# Editing an antibody Fv against ribosomal protein uL29

The target is bacterial large ribosomal subunit protein uL29: MKIKELRESSVEELSARRRELKQEALNLRVQQSAGGGQLENPARLTHIRREIARIETIINERARAAAAKKAA

The starting Fv, with heavy (H:) and light (L:) chains each numbered sequentially, is: VH: QVQLKESGPGLVAPSQSLSITCTVSGFSLTRSEVHWVRQPPGKGLEWLGMMSSFGNTYYNSALKSRLSISKDNSKSQVFLKMNSLQTDDTAMYYCASRNPRSGVELEYWGQGTSVTVSS VL: DIVMTQSPSSLAMSVGQKVTMNCKSSQSLTLGDIPLEFLAWYQQKPGQSPKLLIYFASNRASGVPDRFIGSGSGTDFTLTISSVEAEDLADYFCQQNLNGSRTFGGGTKVEIK

Structure prediction before any mutation:
Amino acid sequence: MKIKELRESSVEELSARRRELKQEALNLRVQQSAGGGQLENPARLTHIRREIARIETIINERARAAAAKKAA
Amino acid sequence: QVQLKESGPGLVAPSQSLSITCTVSGFSLTRSEVHWVRQPPGKGLEWLGMMSSFGNTYYNSALKSRLSISKDNSKSQVFLKMNSLQTDDTAMYYCASRNPRSGVELEYWGQGTSVTVSS
Amino acid sequence: DIVMTQSPSSLAMSVGQKVTMNCKSSQSLTLGDIPLEFLAWYQQKPGQSPKLLIYFASNRASGVPDRFIGSGSGTDFTLTISSVEAEDLADYFCQQNLNGSRTFGGGTKVEIK
């Protein structure tokens, strides 16, 4: 998902998507361990990690912005 | 300028279906988050459901069997459908939207449309 | 579902007095490790649509006067009007926005004597 689309989403939805992606990554790691290190789509795990990082960046930006408005 | 405007039937007979249209201007509906809220006369606010910016629909658990939310991005319209109306569904019906730039929830509200369910 | 309980149901105050109203949730309005409270306050003047006052429990929305002060965390939240004005005659609603659903409190009616 593109960064612009993620920035247009609520914190609640971003958190839910992060949770889903973390579950998918866990499932892929279990599959890899059980299947001798083989994945059907090895790029998927990389894509998941990258999208989680983008989501965390956006959530942190919004939490900092909310904290800054409160202090002002 | 962001605006939302509800359009509905006004008067509906019991057991019939309600259809309300929310027309949006001033922002793109494609990635918006639009909510439906109703208010019976002299009573508080009741959240009905929403369509998220990811395109998921969420509904009030007590009403979900009767509700449907959909949209038409090309017409900038969001639709609420409610089946099996009864007199206690009489209310003002609002659509409301999150500010997509700030992420602030329900910053924009329509004026509401009155729906009376009566024989 | 998260139940939102507001108190008092109504109150009347003279101009210049401090107004305090409470909102309690049946569960914490935090989301994992995110340092935000998913609680909003809305003002509804007679004959008008609701207007957002406070988001994330304590942040004033654009154009909201400084006299409106949101506070609290976890399950207990407060909206305070530090010096009430005649134009503050309204119903006030809290709302949780934590998980896909939303829930409004029952409201507090503020009257000006």

All structures and binding effects here are computed, not measured.

## L:p.Tyr55Ala + L:p.Asn59Ile

Framework residue L:Tyr55 hydrogen-bonds to target Lys69, and L:Asn59 in CDR-L2 to the backbone of target Ala66. What affinity change is expected?

A large decrease. No reliable pose emerges, perhaps because neither new side chain can hydrogen-bond. The starting design stays.

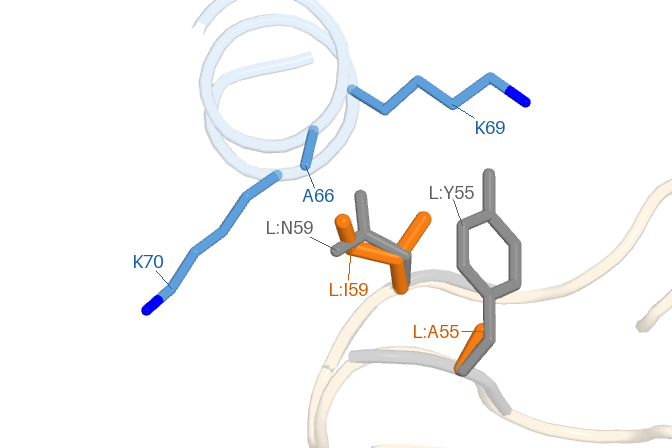
L:p.Tyr55Ala + L:p.Asn59Ile on the earlier pose, with old side chains gray, new ones orange and target Ala66, Lys69 and Lys70 blue. Each close-up shows one of several predicted models, with close polar atoms joined by dashes; the text goes by what most predictions agree on, which may be fewer bonds.

## H:p.Ser52His + H:p.Gly103Glu

H:Ser52 in CDR-H2 hydrogen-bonds to target Glu13, while H:Gly103 in CDR-H3 has no steady contact. Would swapping in this variant improve predicted binding?

Yes, and both edits carry forward. H:His52 hydrogen-bonds to target Glu12 and packs against Glu13. H:Glu103 lies against target Ser10 and Val11, hydrogen-bonds to the Val11 backbone and forms a salt bridge with Arg62. The longer side chains probably help by reaching new partners.

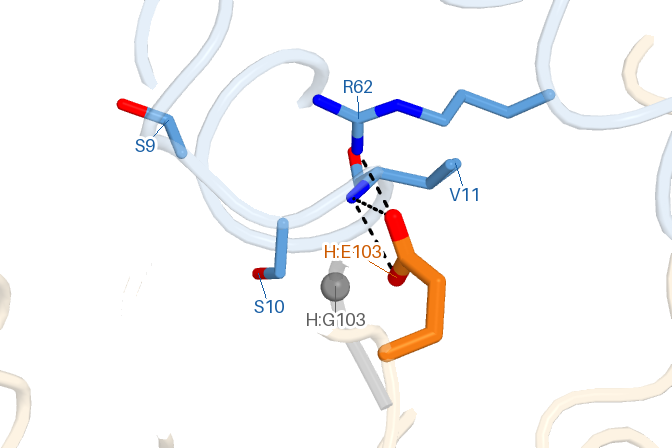
H:p.Gly103Glu with target Ser9, Ser10, Val11 and Arg62.

## H:p.Ser53Ala + L:p.Leu36Arg

H:Ser53 hydrogen-bonds to target Glu13 through side chain and backbone. L:Leu36 in CDR-L1 rests on target Val11 and Ala63. How is the interaction predicted to change?

It is greatly diminished, with no dependable pose. Losing the hydroxyl or putting charge on a nonpolar patch could be responsible.

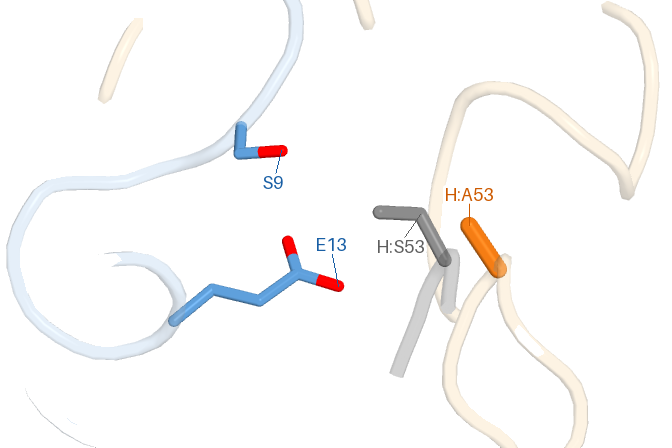
H:p.Ser53Ala on the earlier pose, with target Ser9 and Glu13.

## H:p.Pro100Ile + L:p.Asn59Asp

H:Pro100 in CDR-H3 grazes target Arg7 and Glu8. L:Asn59 bonds to the target's Ala66 backbone and touches Lys70. Do these edits hurt or help modelled binding?

They hurt badly, leaving the pose uncertain. Proline may shape the loop, and aspartate cannot donate a hydrogen bond to a backbone carbonyl.

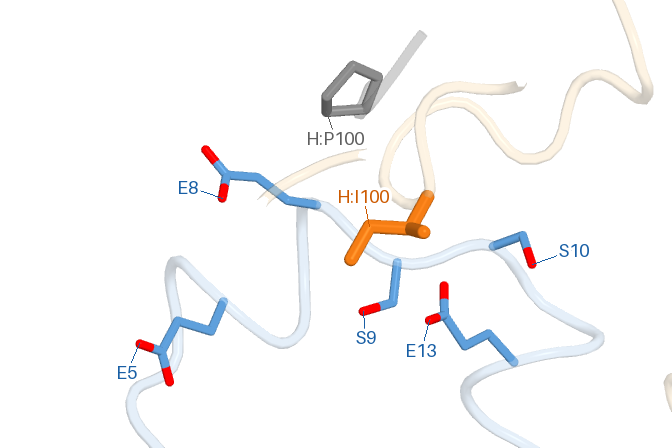
H:p.Pro100Ile on the earlier pose, with target Glu5, Glu8, Ser9, Ser10 and Glu13.

## L:p.Phe38Tyr + L:p.Phe56Tyr

L:Phe38 packs against target Val11 and Glu12, and L:Phe56 against Ala66. Would one predict weaker binding than with the best design so far?

Yes, much weaker binding is predicted, and no convincing pose appears. The added hydroxyls may lack room or polar partners.

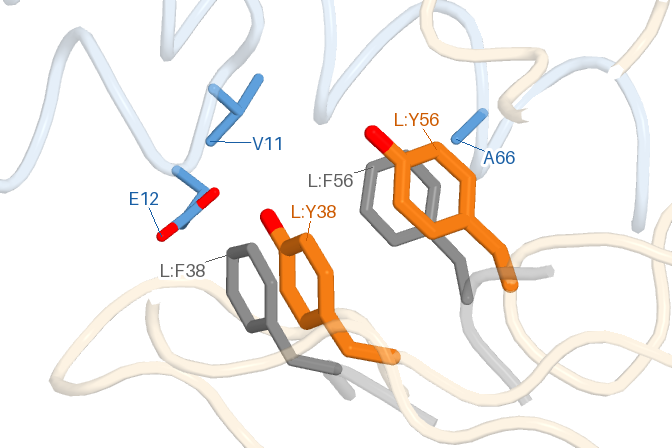
L:p.Phe38Tyr + L:p.Phe56Tyr with target Val11, Glu12 and Ala66.

## H:p.Arg98Gly + H:p.Arg101Lys

In CDR-H3, H:Arg98 bonds to the target's Glu8 backbone, touches Ser9 and Ser10, and forms a salt bridge with Glu13. H:Arg101 has no steady contact. What is the expected affinity change?

A large decrease. In a different pose, H:Gly98 only brushes target Lys2 and H:Lys101 finds no steady partner. Losing an arginine suited to this acidic surface is the likelier cause.

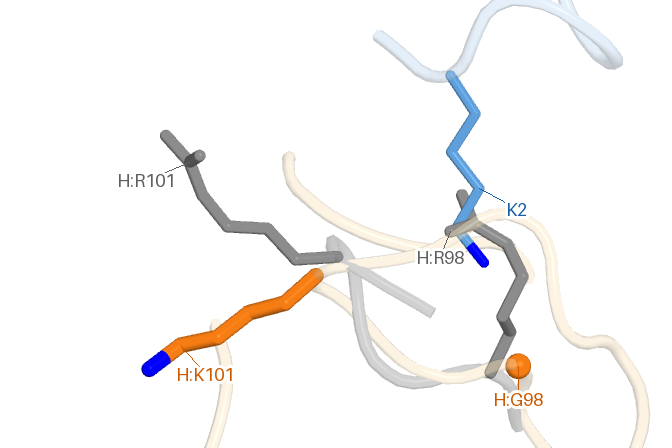
H:p.Arg98Gly + H:p.Arg101Lys near target Lys2, with the old binder laid onto the new pose.

## H:p.Asn56Tyr + L:p.Leu36Pro

H:Asn56 in CDR-H2 hydrogen-bonds to target Glu20, and L:Leu36 covers Val11 and Ala63. Would this variant be a predicted improvement?

No, a major setback without a reliable pose. Tyrosine may be too bulky for that bond, or proline may distort CDR-L1.

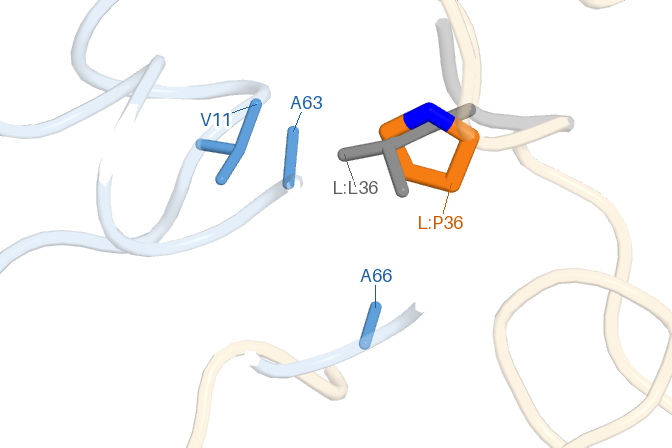
L:p.Leu36Pro on the earlier pose, with target Val11, Ala63 and Ala66.

## H:p.Met50Ile + L:p.Gly100Asp

H:Met50 has no steady contact, while the backbone of L:Gly100 in CDR-L3 hydrogen-bonds to target Glu12. How do the edits alter the modelled interaction?

It is sharply diminished, and the pose is unresolved. Aspartate plausibly repels Glu12, though the isoleucine may contribute.

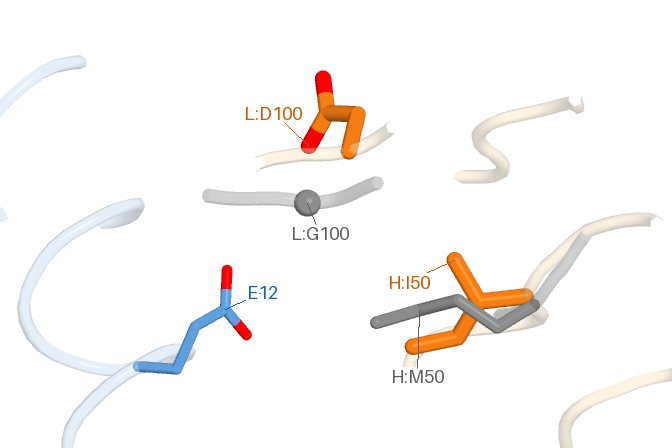
H:p.Met50Ile + L:p.Gly100Asp on the earlier pose, with target Glu12.

## H:p.Glu33Gln + L:p.Ile34Tyr + L:p.Asn97Tyr

H:Glu33 in CDR-H1 sits near the like charges of target Glu12 and Glu13. L:Ile34 packs against target Val11 and Ile59, and L:Asn97 skims Glu12. Is this combination predicted to hurt or help?

It helps, and all three edits are kept. In a shifted pose, H:Gln33 hydrogen-bonds to both glutamates and L:Tyr34 spans target Val11, Arg62 and Ala63, while L:Tyr97 still only skims Glu12. Relieved repulsion and broader packing are plausible reasons, though neither is isolated.

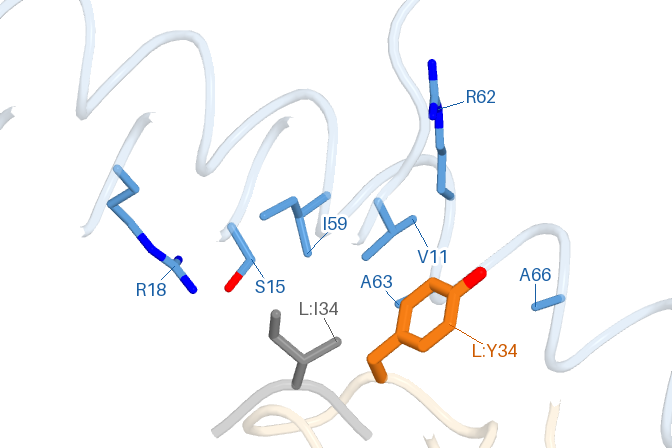
L:p.Ile34Tyr with target Val11, Ser15, Arg18, Ile59, Arg62, Ala63 and Ala66.

## H:p.Pro100Val + L:p.Leu98Phe

H:Pro100 now bonds to target Ser10 through its backbone and packs against Glu13. L:Leu98 in CDR-L3 grazes target Ser15 and Arg19. Is weaker binding expected for this variant?

Yes, weaker binding is expected. The pose shifts: H:Val100 lies against target Glu8, Ser9 and Ser10 without those backbone bonds, and L:Phe98 just reaches Glu12. Proline's rigidity may have positioned the loop.

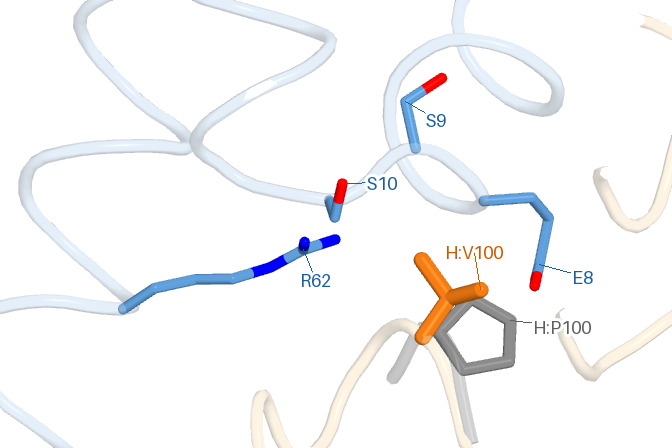
H:p.Pro100Val with target Glu8, Ser9, Ser10 and Arg62, the old binder laid onto the new pose.

## L:p.Gly32Ser + L:p.Leu98Phe

L:Gly32 in CDR-L1 has no steady contact, and L:Leu98 again grazes target Ser15 and Arg19. What affinity change is expected?

An increase, so both edits carry forward. Their own contacts do not explain it: L:Ser32 has no steady partner and L:Phe98 only brushes Arg19. However, L:Asp33 gains a salt bridge with target Arg18 and joins L:Tyr34 against Ile59, so CDR-L1 may be better seated. This also points to the valine as the previous trial's liability.

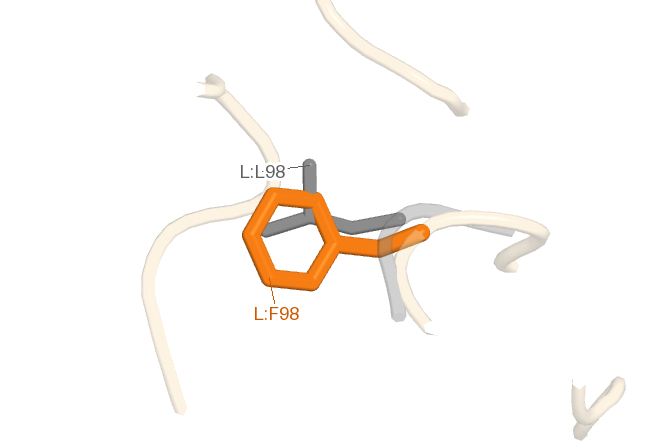
L:p.Leu98Phe, with no target residue close enough to draw.

## H:p.Tyr58Phe + H:p.Arg101Tyr + L:p.Asp33Ser

H:Tyr58 hydrogen-bonds to target Glu20. H:Arg101 and L:Asp33 form salt bridges with target Glu8 and Arg18, respectively. Would this variant be predicted to beat the best design so far?

No, it is a large setback. H:Phe58 and H:Tyr101 lose steady contact, and L:Ser33 merely grazes target Ile59, Asn60 and Ala63. The lost polar pairings probably account for it, in unknown shares.

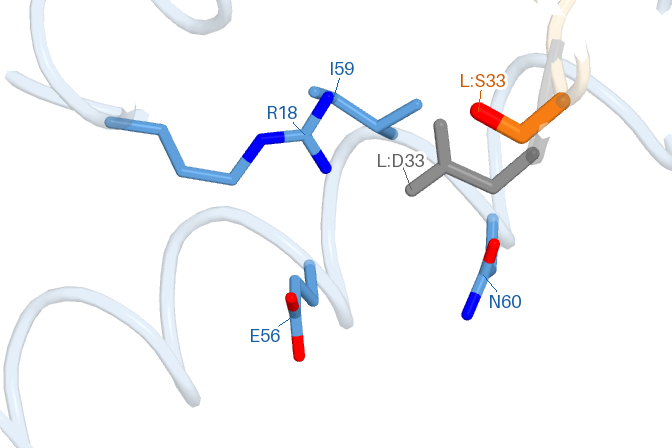
L:p.Asp33Ser with target Arg18, Glu56, Ile59 and Asn60.

## L:p.Leu36Arg + L:p.Gly100Met

L:Leu36 now rests on target Ala66, and L:Gly100 lightly touches Glu12 and Arg19. How is the interaction predicted to change?

It is diminished. L:Arg36 bonds to the target's Ala66 backbone and L:Met100 packs against Glu13 and Ala16, but the pose shifts and H:Gln33 and H:His52 lose their bonds to Glu12. The added bulk may displace the heavy chain.

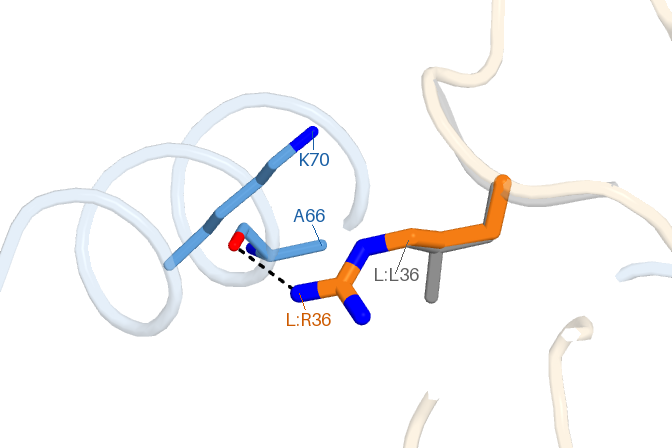
L:p.Leu36Arg with target Ala66 and Lys70.

## H:p.Arg98Tyr + L:p.Phe38Tyr

H:Arg98 now hydrogen-bonds to target Ser10 and lies against Glu12. L:Phe38 touches target Val11 and Glu12. Do these edits hurt or help computed binding?

They hurt greatly. H:Tyr98 only packs against Ser10, L:Tyr38 loses Val11, and H:Gln33 and H:His52 again release Glu12. Either the lost positive charge or a hydroxyl beside nonpolar Val11 could be responsible.

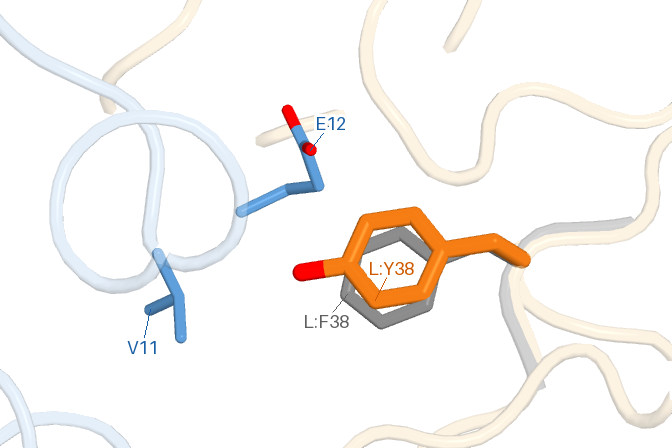
L:p.Phe38Tyr with target Val11 and Glu12, the old binder laid onto the new pose.

## H:p.Pro100Ile + H:p.Arg101Glu + L:p.Tyr34Ile

H:Pro100 bonds to target Ser10, H:Arg101 pairs with Glu8, and L:Tyr34 covers Val11, Ile59, Arg62, Ala63 and Ala66. Is weaker binding predicted than with the best design so far?

Yes, far weaker binding is predicted. In a shifted pose, H:Ile100 touches target Glu8 and Ser9 without the Ser10 bonds, H:Glu101 has no steady partner, and L:Ile34 keeps only Ile59. Loop shape, charge reversal and reduced packing may all contribute.

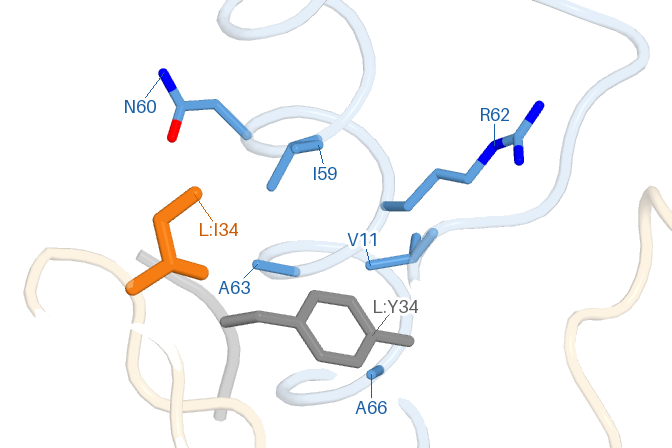
L:p.Tyr34Ile with target Val11, Ile59, Asn60, Arg62, Ala63 and Ala66.

## The resulting design

The best design overall carries H:p.Glu33Gln + H:p.Ser52His + H:p.Gly103Glu + L:p.Gly32Ser + L:p.Ile34Tyr + L:p.Asn97Tyr + L:p.Leu98Phe. It is predicted to bind far better than the start, with moderate confidence in its interface.

Its sequence is: VH: QVQLKESGPGLVAPSQSLSITCTVSGFSLTRSQVHWVRQPPGKGLEWLGMMHSFGNTYYNSALKSRLSISKDNSKSQVFLKMNSLQTDDTAMYYCASRNPRSEVELEYWGQGTSVTVSS VL: DIVMTQSPSSLAMSVGQKVTMNCKSSQSLTLSDYPLEFLAWYQQKPGQSPKLLIYFASNRASGVPDRFIGSGSGTDFTLTISSVEAEDLADYFCQQYFNGSRTFGGGTKVEIK

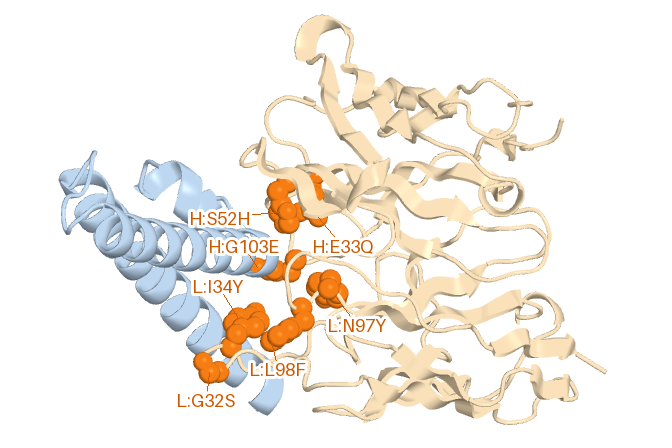
The final complex, with the target pale blue, the binder pale orange and side chains differing from the start as orange spheres.

## What uL29 wants from a binder

Since edits came in groups, single-position preferences remain inferences. The predictions favor hydrogen-bond donors and positive charges facing the target's glutamates: H:Gln33, H:His52, H:Ser53, H:Arg98 and L:Arg102 around Glu12 and Glu13, H:Arg101 at Glu8, and H:Asn56 and H:Tyr58 at Glu20. Acidic side chains suit the target's arginines, with H:Glu103 at Arg62 and L:Asp33 at Arg18.

The target's nonpolar patch of Val11, Ile59, Ala63 and Ala66 favors aromatic and aliphatic cover from L:Tyr34, L:Pro35, L:Leu36 and L:Phe38. Proline appears best at H:100, beside target Ser10, and glycine at L:100.

The predictions discourage acids near the target's glutamates, a hydroxyl at L:38, arginine or proline at L:36, stripping established polar contacts, and bulk that gains local contacts at the expense of the bonds to target Glu12.